# Interface substitutions in a minibinder against a four helix bundle protein

The target is a four helix bundle protein with the sequence: MKNDNVVQIKSYAFAVRIIKVFKFLSEQKKEFILSKQLLRCGTSIGVNIEKAIGGQSGKDFFAKLTISYKEARETHYWIRLLKDTNYLSVDEADSLLKDVEELL

The starting minibinder has the sequence: DEEDTDEVLNLLFYYLSNPAVVRKYNDEDFLELYRLAIRYVIGEETDADKTIAKVREVAKRGQ

A model of the two together, with the target as the first chain:
Amino acid sequence: MKNDNVVQIKSYAFAVRIIKVFKFLSEQKKEFILSKQLLRCGTSIGVNIEKAIGGQSGKDFFAKLTISYKEARETHYWIRLLKDTNYLSVDEADSLLKDVEELL
Amino acid sequence: DEEDTDEVLNLLFYYLSNPAVVRKYNDEDFLELYRLAIRYVIGEETDADKTIAKVREVAKRGQ
């Protein structure tokens, strides 16, 4: 807790939300293709933040932050598509977009 | 310039990833440092001296 920074906390909480969204899309909406993409990129944001912090150099740090940023942009794209195709409600999608934008 | 970039990277790495250092900063200051790192990583900010100055300014708040 005290050792985790606010970005680690936010990205982990976001990953938990993404897993719940994946379960909803797959179980309730029977959507199995985009939901798997969302799961992969949405959870990878925090994984790469962990790799950046655990890295051995500034170059390692930068490389992993770059990957995390790209995963966040991809996640943002998938959430917008799911919103515009009515797989996610406007309210849920906008809430998720707000969260991922904090990680951009 | 690669030498200036290395200095920026190492400075931000020190402040963002060292647990003893991270504990000195509230969430707001940490987020400010994080966003400086992101802006530099993605090329939205390319001025290394400006970035270093901003990092050092925020860092003083935790000391």

All structures and effects described here are predictions of a structural model, plausible but untested by experiment.

## 1. F13->Y + D27->A

Introducing F13->Y + D27->A into the binder decreases its predicted affinity for the target. In binder helix 1, F13 lies against target G55, Q56, S57, G58 and F61. Tyrosine occupies the same site and hydrogen bonds to the G55 backbone, but binder N10 loses its bond to the G58 backbone. In helix 3, A27 touches target V6 as aspartate does. Neither substitution can be blamed separately, and the starting design remains the incumbent.

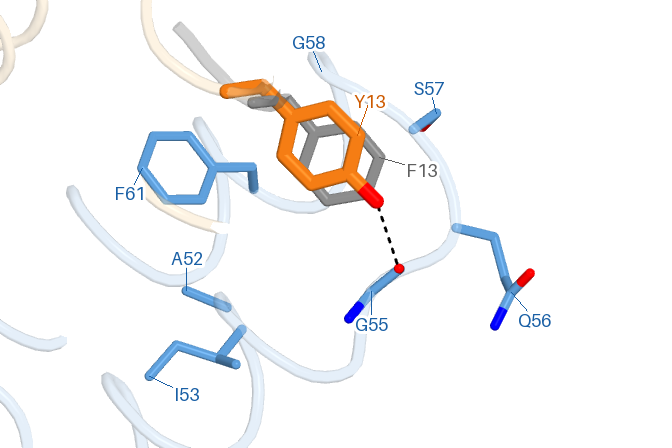
Binder F13->Y, with the old side chain in gray, the new in orange, and target residues including G55, G58 and F61 in blue. Each close-up shows one of several predicted models, with close polar atoms joined by dashes; a bond that most other predictions lack is treated as absent in the text.

## 2. F13->I

With F13->I, the modelled complex seems more loosely bound. The candidate has no reliable placement, so its contacts cannot be read. A flat aromatic ring plausibly covers the target's G55 to S57 loop and neighbouring F61 better than a shorter, branched side chain does.

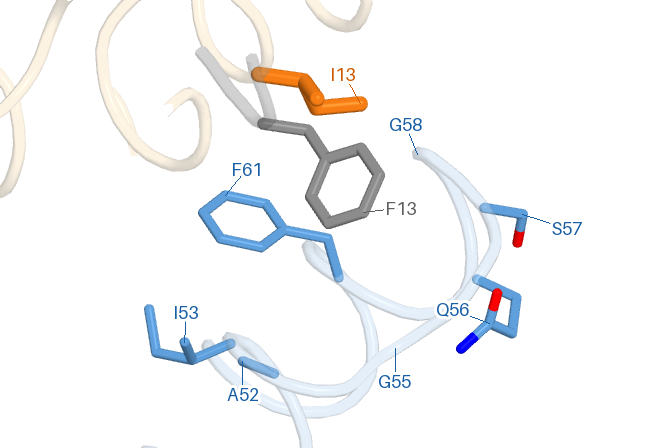
Binder F13->I beside target G55, Q56, S57, G58 and F61.

## 3. D6->W + V41->Y

D6->W + V41->Y, applied to the incumbent, is predicted to yield a far looser binder. Beforehand, D6 in helix 1 only grazes target K59, while V41 in helix 3 rests on target F62 and T66. The candidate's position is uncertain. Tyrosine may be too large for the valine's site, although the tryptophan could also contribute.

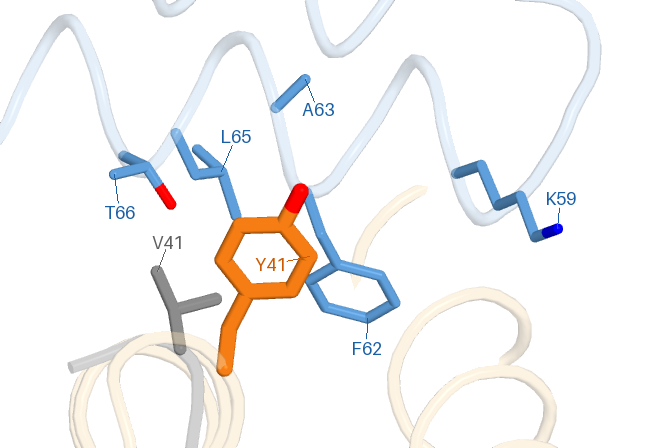
Binder V41->Y near target F62, L65 and T66.

## 4. R23->N + V41->E

Our model estimates that R23->N + V41->E diminishes binding. The candidate replaces the helix 2 arginine that hydrogen bonds to target N3, and puts a carboxylate where valine meets target F62 and T66. No dependable geometry emerges. Either shortening the hydrogen bond donor or burying a charge against an aromatic ring could account for the loss.

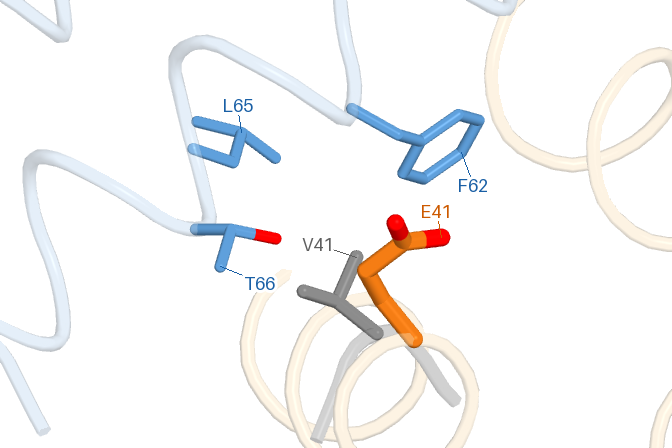
Binder V41->E with target F62, L65 and T66.

## 5. E2->M + F30->W

If E2->M + F30->W is introduced, the predicted verdict for binding is severe impairment. Methionine cannot form the salt bridge that joins E2, in binder helix 1, to target K59. In helix 3, tryptophan enlarges a ring already lying against target N5, V6 and V7. Crowding is conceivable, but the model cannot place this candidate with confidence, and the two effects remain entangled.

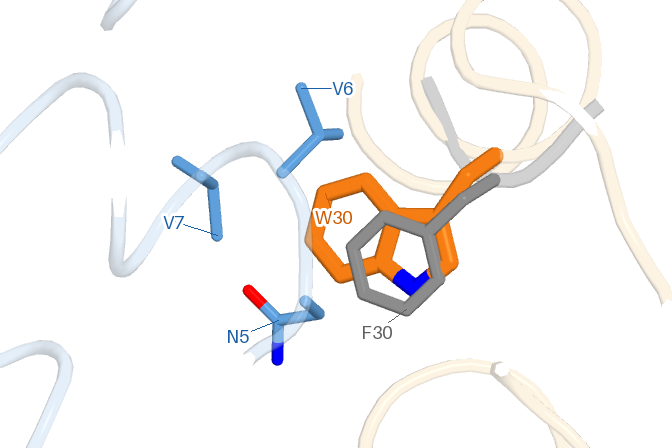
Binder F30->W beside target N5, V6 and V7.

## 6. I42->S + Q63->E

I42->S + Q63->E likely favors complex formation, by a large computed margin. Serine in helix 3 keeps the isoleucine's contact with target Y69, while the binder's terminal residue 63 has no lasting contact in either form. New packing appears along helix 3, where binder Y34 meets target L103, I38 meets L104, and V41 meets L65. A smaller residue 42 may let the helix settle closer, though its effect is not isolated. This candidate becomes the incumbent, carrying both substitutions forward.

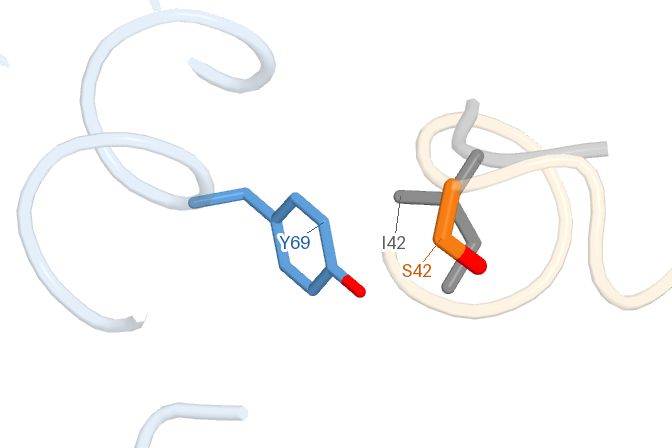
Binder I42->S next to target Y69.

## 7. L12->H + I38->K

Introducing L12->H + I38->K lowers the binder's expected affinity. Histidine in helix 1 retains the leucine's contact with target F62. Lysine in helix 3 still lies against target L65, Y69 and L104, and adds a hydrogen bond to the L103 backbone. Binder Y34, however, loses both its bond and its packing with L103, and picks up target L65. That exchange may be unfavorable, as may placing polar groups on largely nonpolar surfaces.

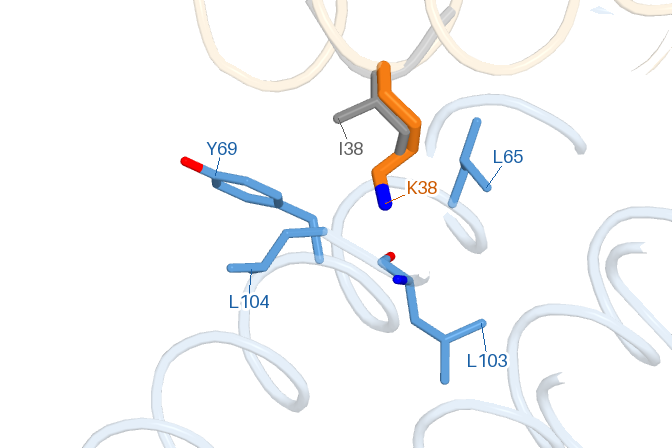
Binder I38->K among target L65, Y69, L103 and L104.

## 8. I38->Y + S42->M

With I38->Y + S42->M, the predicted complex seems much more loosely bound. In the incumbent, both helix 3 positions touch target Y69, and I38 also reaches target L65 and L104. The candidate lacks a trustworthy arrangement, but enlarging side chains on successive turns could hold the helix away from this surface.

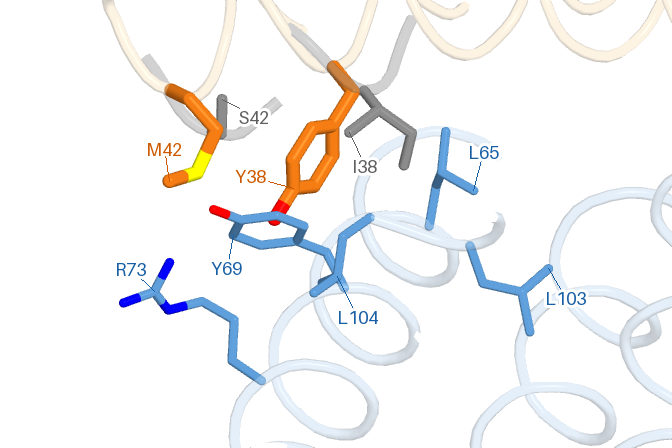
Binder I38->Y + S42->M, laid onto the incumbent's pose, near target L65, Y69, R73 and L104.

## 9. V22->L + I38->V

Applied to the incumbent, V22->L + I38->V yields a far looser binder in the model. In helix 2, leucine reaches target N3 and N5, whereas V22 only brushes N5. V38 keeps target Y69 and L104 but loses L65, which binder Y34 now touches. The missing methyl group may leave a gap, although such modest contact changes do not readily explain so large a decline.

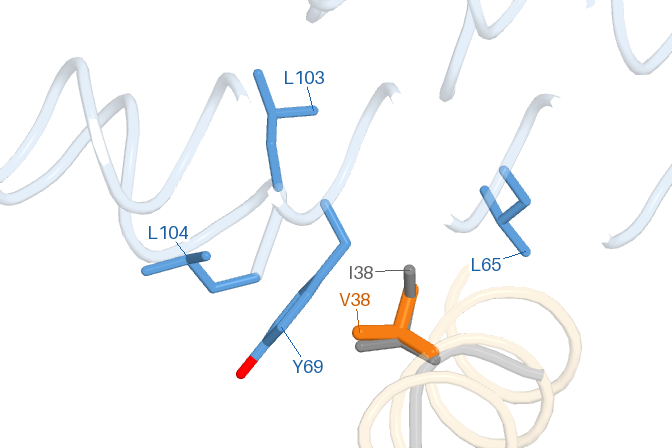
Binder I38->V with target L65, Y69 and L104.

## 10. A37->V + V41->W

Our model estimates that A37->V + V41->W greatly diminishes binding. In helix 3 of the incumbent, A37 lies just within reach of target F62 and L65, and V41 presses on both of these and on T66. The new contacts are unresolved. Both substitutions add volume over the same patch, suggesting that together they overfill it.

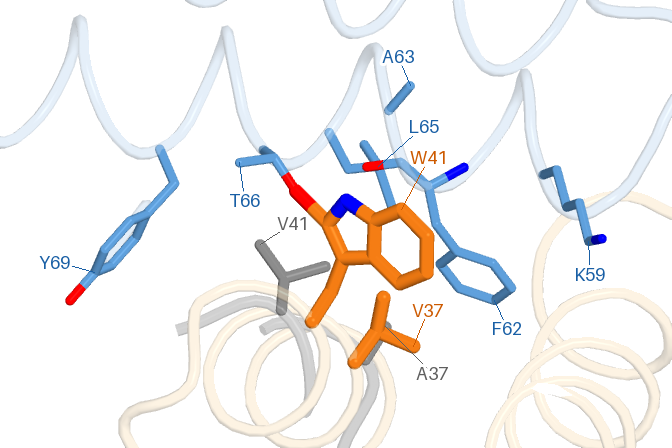
Binder A37->V + V41->W facing target F62, L65 and T66.

## 11. A37->Y

If A37->Y is introduced, binding is expected to be severely impaired, and here a single substitution is responsible. The model finds no convincing way to seat the candidate. The alanine's marginal contact with target F62 and L65 therefore need not signal spare room: a small residue may be what allows the surrounding side chains to reach the target.

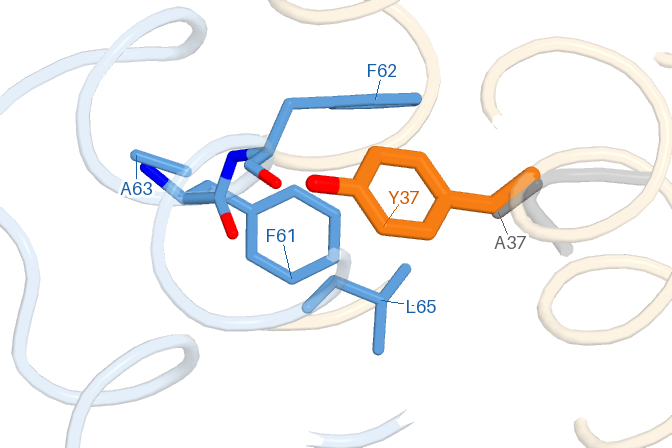
Binder A37->Y, superimposed on the incumbent's pose, beside target F61, F62 and L65.

## 12. L16->Y + Y40->G

L16->Y + Y40->G is predicted to disfavor complex formation strongly. Binder L16, in helix 1, normally meets target F61, and Y40, in helix 3, meets target F62. Glycine removes the latter side chain and tends to destabilize helices, while tyrosine at 16 demands more space. With no settled structure for the candidate, either explanation remains open.

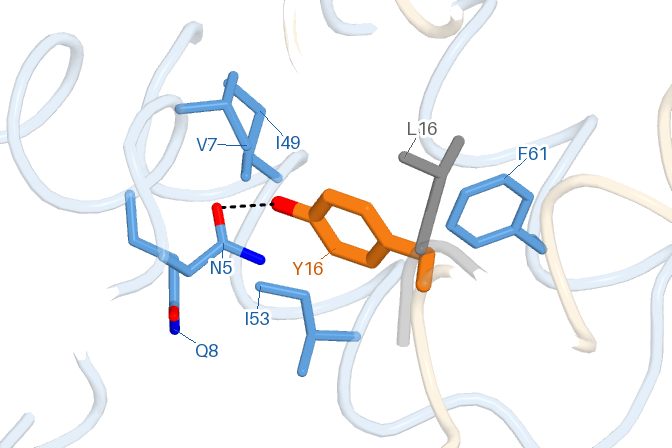
Binder L16->Y near target N5, I49, I53 and F61.

## 13. F13->L + F30->T

Introducing F13->L + F30->T sharply decreases predicted affinity. The binder gives up the ring that covers the target's G55 to G58 stretch and F61, along with the ring that covers target N5, V6 and V7. The resulting placement is unreliable, and this candidate alone cannot show which removal matters.

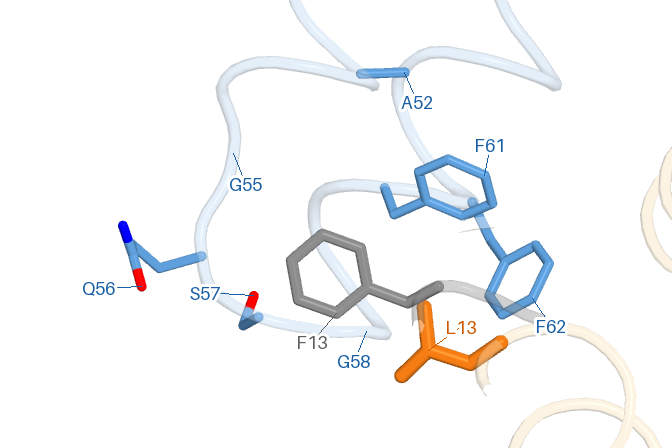
Binder F13->L beside target G55, Q56, S57, G58 and F61.

## 14. F30->T

With F30->T alone, the modelled complex seems more tightly bound. Threonine in helix 3 keeps contact with target V6 but relinquishes N5 and V7, so added contacts do not explain the gain. A small, partly polar side chain may better suit the place where the target's N-terminal loop enters a helix. The result also points to F13->L as the liability in candidate 13. F30->T is carried into the new incumbent.

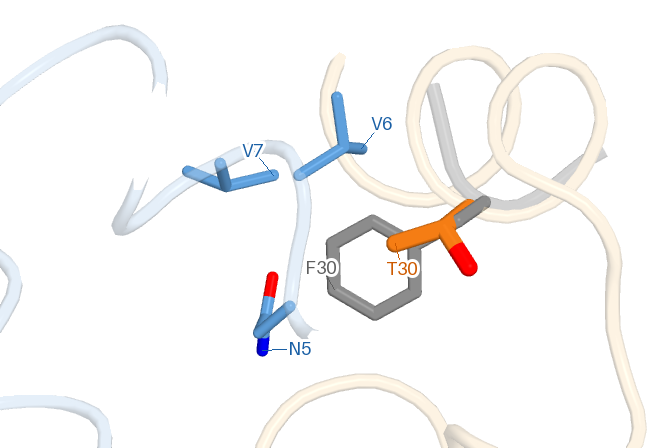
Binder F30->T with target N5, V6 and V7.

## 15. F13->W

F13->W yields a binder predicted to be about equivalent to the incumbent. The indole preserves packing with target Q56, S57, G58 and F61, losing only G55. Set beside the isoleucine and leucine results, this suggests that the site rewards an aromatic face more than hydrophobicity alone. The incumbent keeps F13.

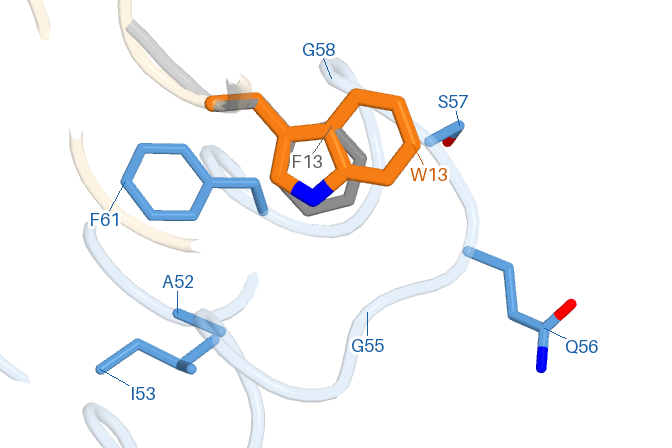
Binder F13->W beside target Q56, S57, G58 and F61.

## 16. L9->A + D49->K

Our model estimates that L9->A + D49->K boosts binding. In helix 1, alanine retains the leucine's contacts with target G58 and F62 but not K59, and binder V8 now reaches F62 as well. Position 49, in helix 4, makes no persistent target contact before or after. Trimming residue 9 may let helix 1 approach more closely, although an indirect effect of the charge reversal cannot be excluded. Both substitutions pass into the incumbent.

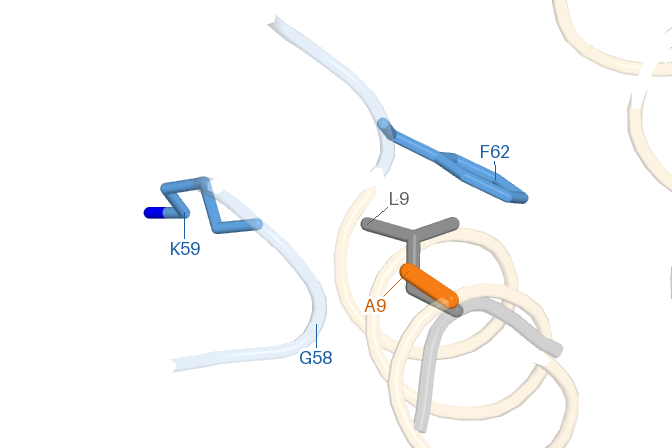
Binder L9->A near target G58, K59 and F62.

## 17. D6->Y + A37->L

If D6->Y + A37->L is introduced, the computed verdict is a large impairment of binding. Both positions previously only skim the target; now Y6 rests on target K59, and L37 on target F61, F62 and L65. Meanwhile, binder V8 and L12 lose their hold on F62. The leucine may gain its contacts by displacing helix 1, consistent with the other enlargements of A37, though Y6 may share responsibility.

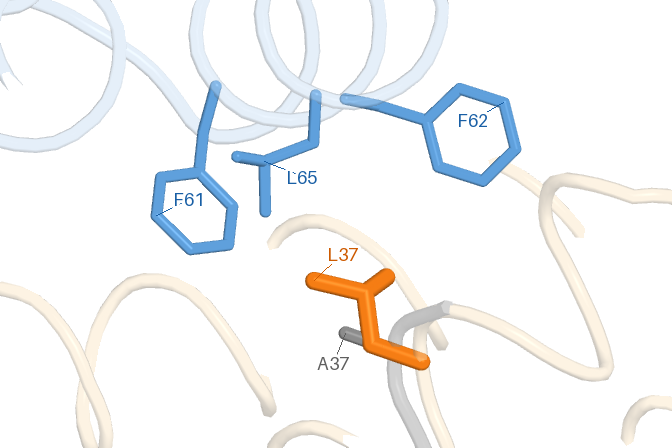
Binder A37->L facing target F61, F62 and L65.

## 18. R35->M

R35->M likely leaves complex formation unaffected, according to the model. The helix 3 arginine scarcely reaches target E102 in the incumbent, and methionine instead lies against target L104. Trading a marginal polar contact for a nonpolar one at the end of the target chain appears roughly neutral, so R35 stays.

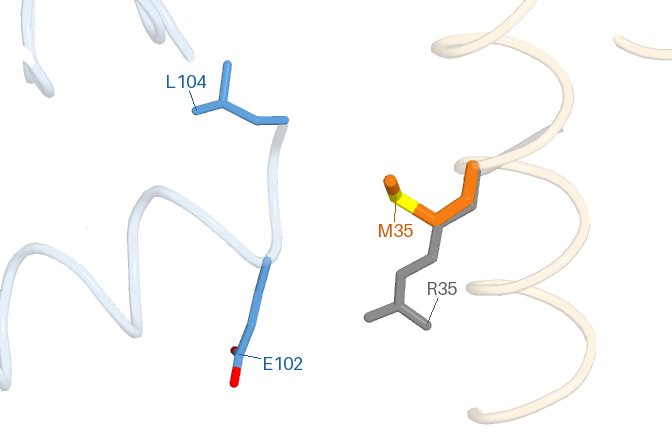
Binder R35->M with target E102 and L104.

## 19. E2->K

Introducing E2->K leaves predicted affinity essentially unchanged. Although E2 in helix 1 pairs with target K59 in the starting design, it has no stable partner in the incumbent. Lysine brings a like charge near K59, but flexible side chains near a helix end can presumably avoid each other. The incumbent retains E2.

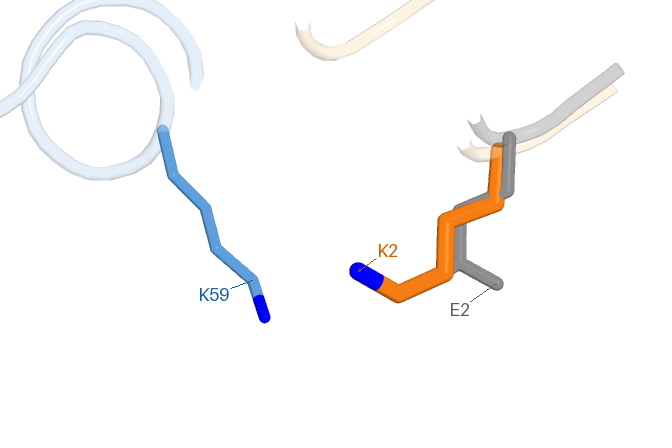
Binder E2->K near target K59.

## The best design and the target's preferences

The best design carries L9->A + F30->T + I42->S + D49->K + Q63->E. Its interface is modelled with confidence, and it is predicted to bind far better than the start.

Its sequence is: DEEDTDEVANLLFYYLSNPAVVRKYNDEDTLELYRLAIRYVSGEETDAKKTIAKVREVAKRGE

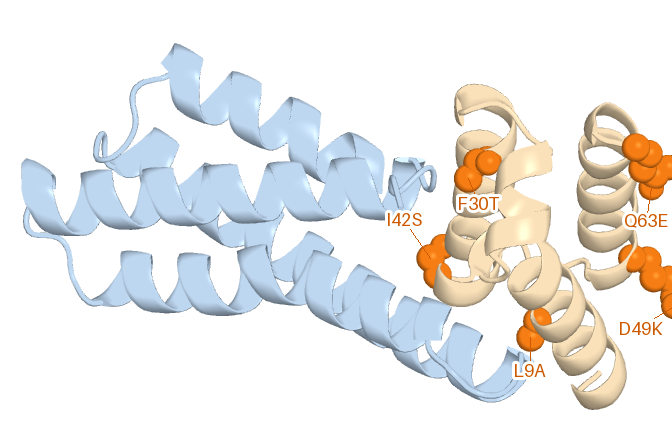
The final complex, with the target in pale blue, the binder in pale orange, and side chains that differ from the start as orange spheres.

The predictions favor a binder whose helices 1 and 3 close around target F61, F62, L65 and Y69. On helix 1, position 13 calls for an aromatic ring, phenylalanine or tryptophan, against the target's G55 to S57 loop. Nonpolar V8, A9, L12 and L16 cover the target's phenylalanines, and N10 hydrogen bonds to the backbone of target G58. On helix 3, Y34 supplies packing and a bond to the backbone of target L103, Y40 meets target F62, and I38 and V41 provide compact, branched hydrophobic surfaces. Every candidate that replaces I38 or V41 fares worse, although each also carries a second substitution.

Small side chains are favored at binder positions 30 and 37 and, on less direct evidence, at 9 and 42, while positions 2 and 35 tolerate the changes tested alone. The predictions argue against aliphatic residues at 13, added bulk at 37, and probably large rings or charges at 38 and 41. On this target, they favor preserving the fit of both helices over adding contacts through any one larger side chain.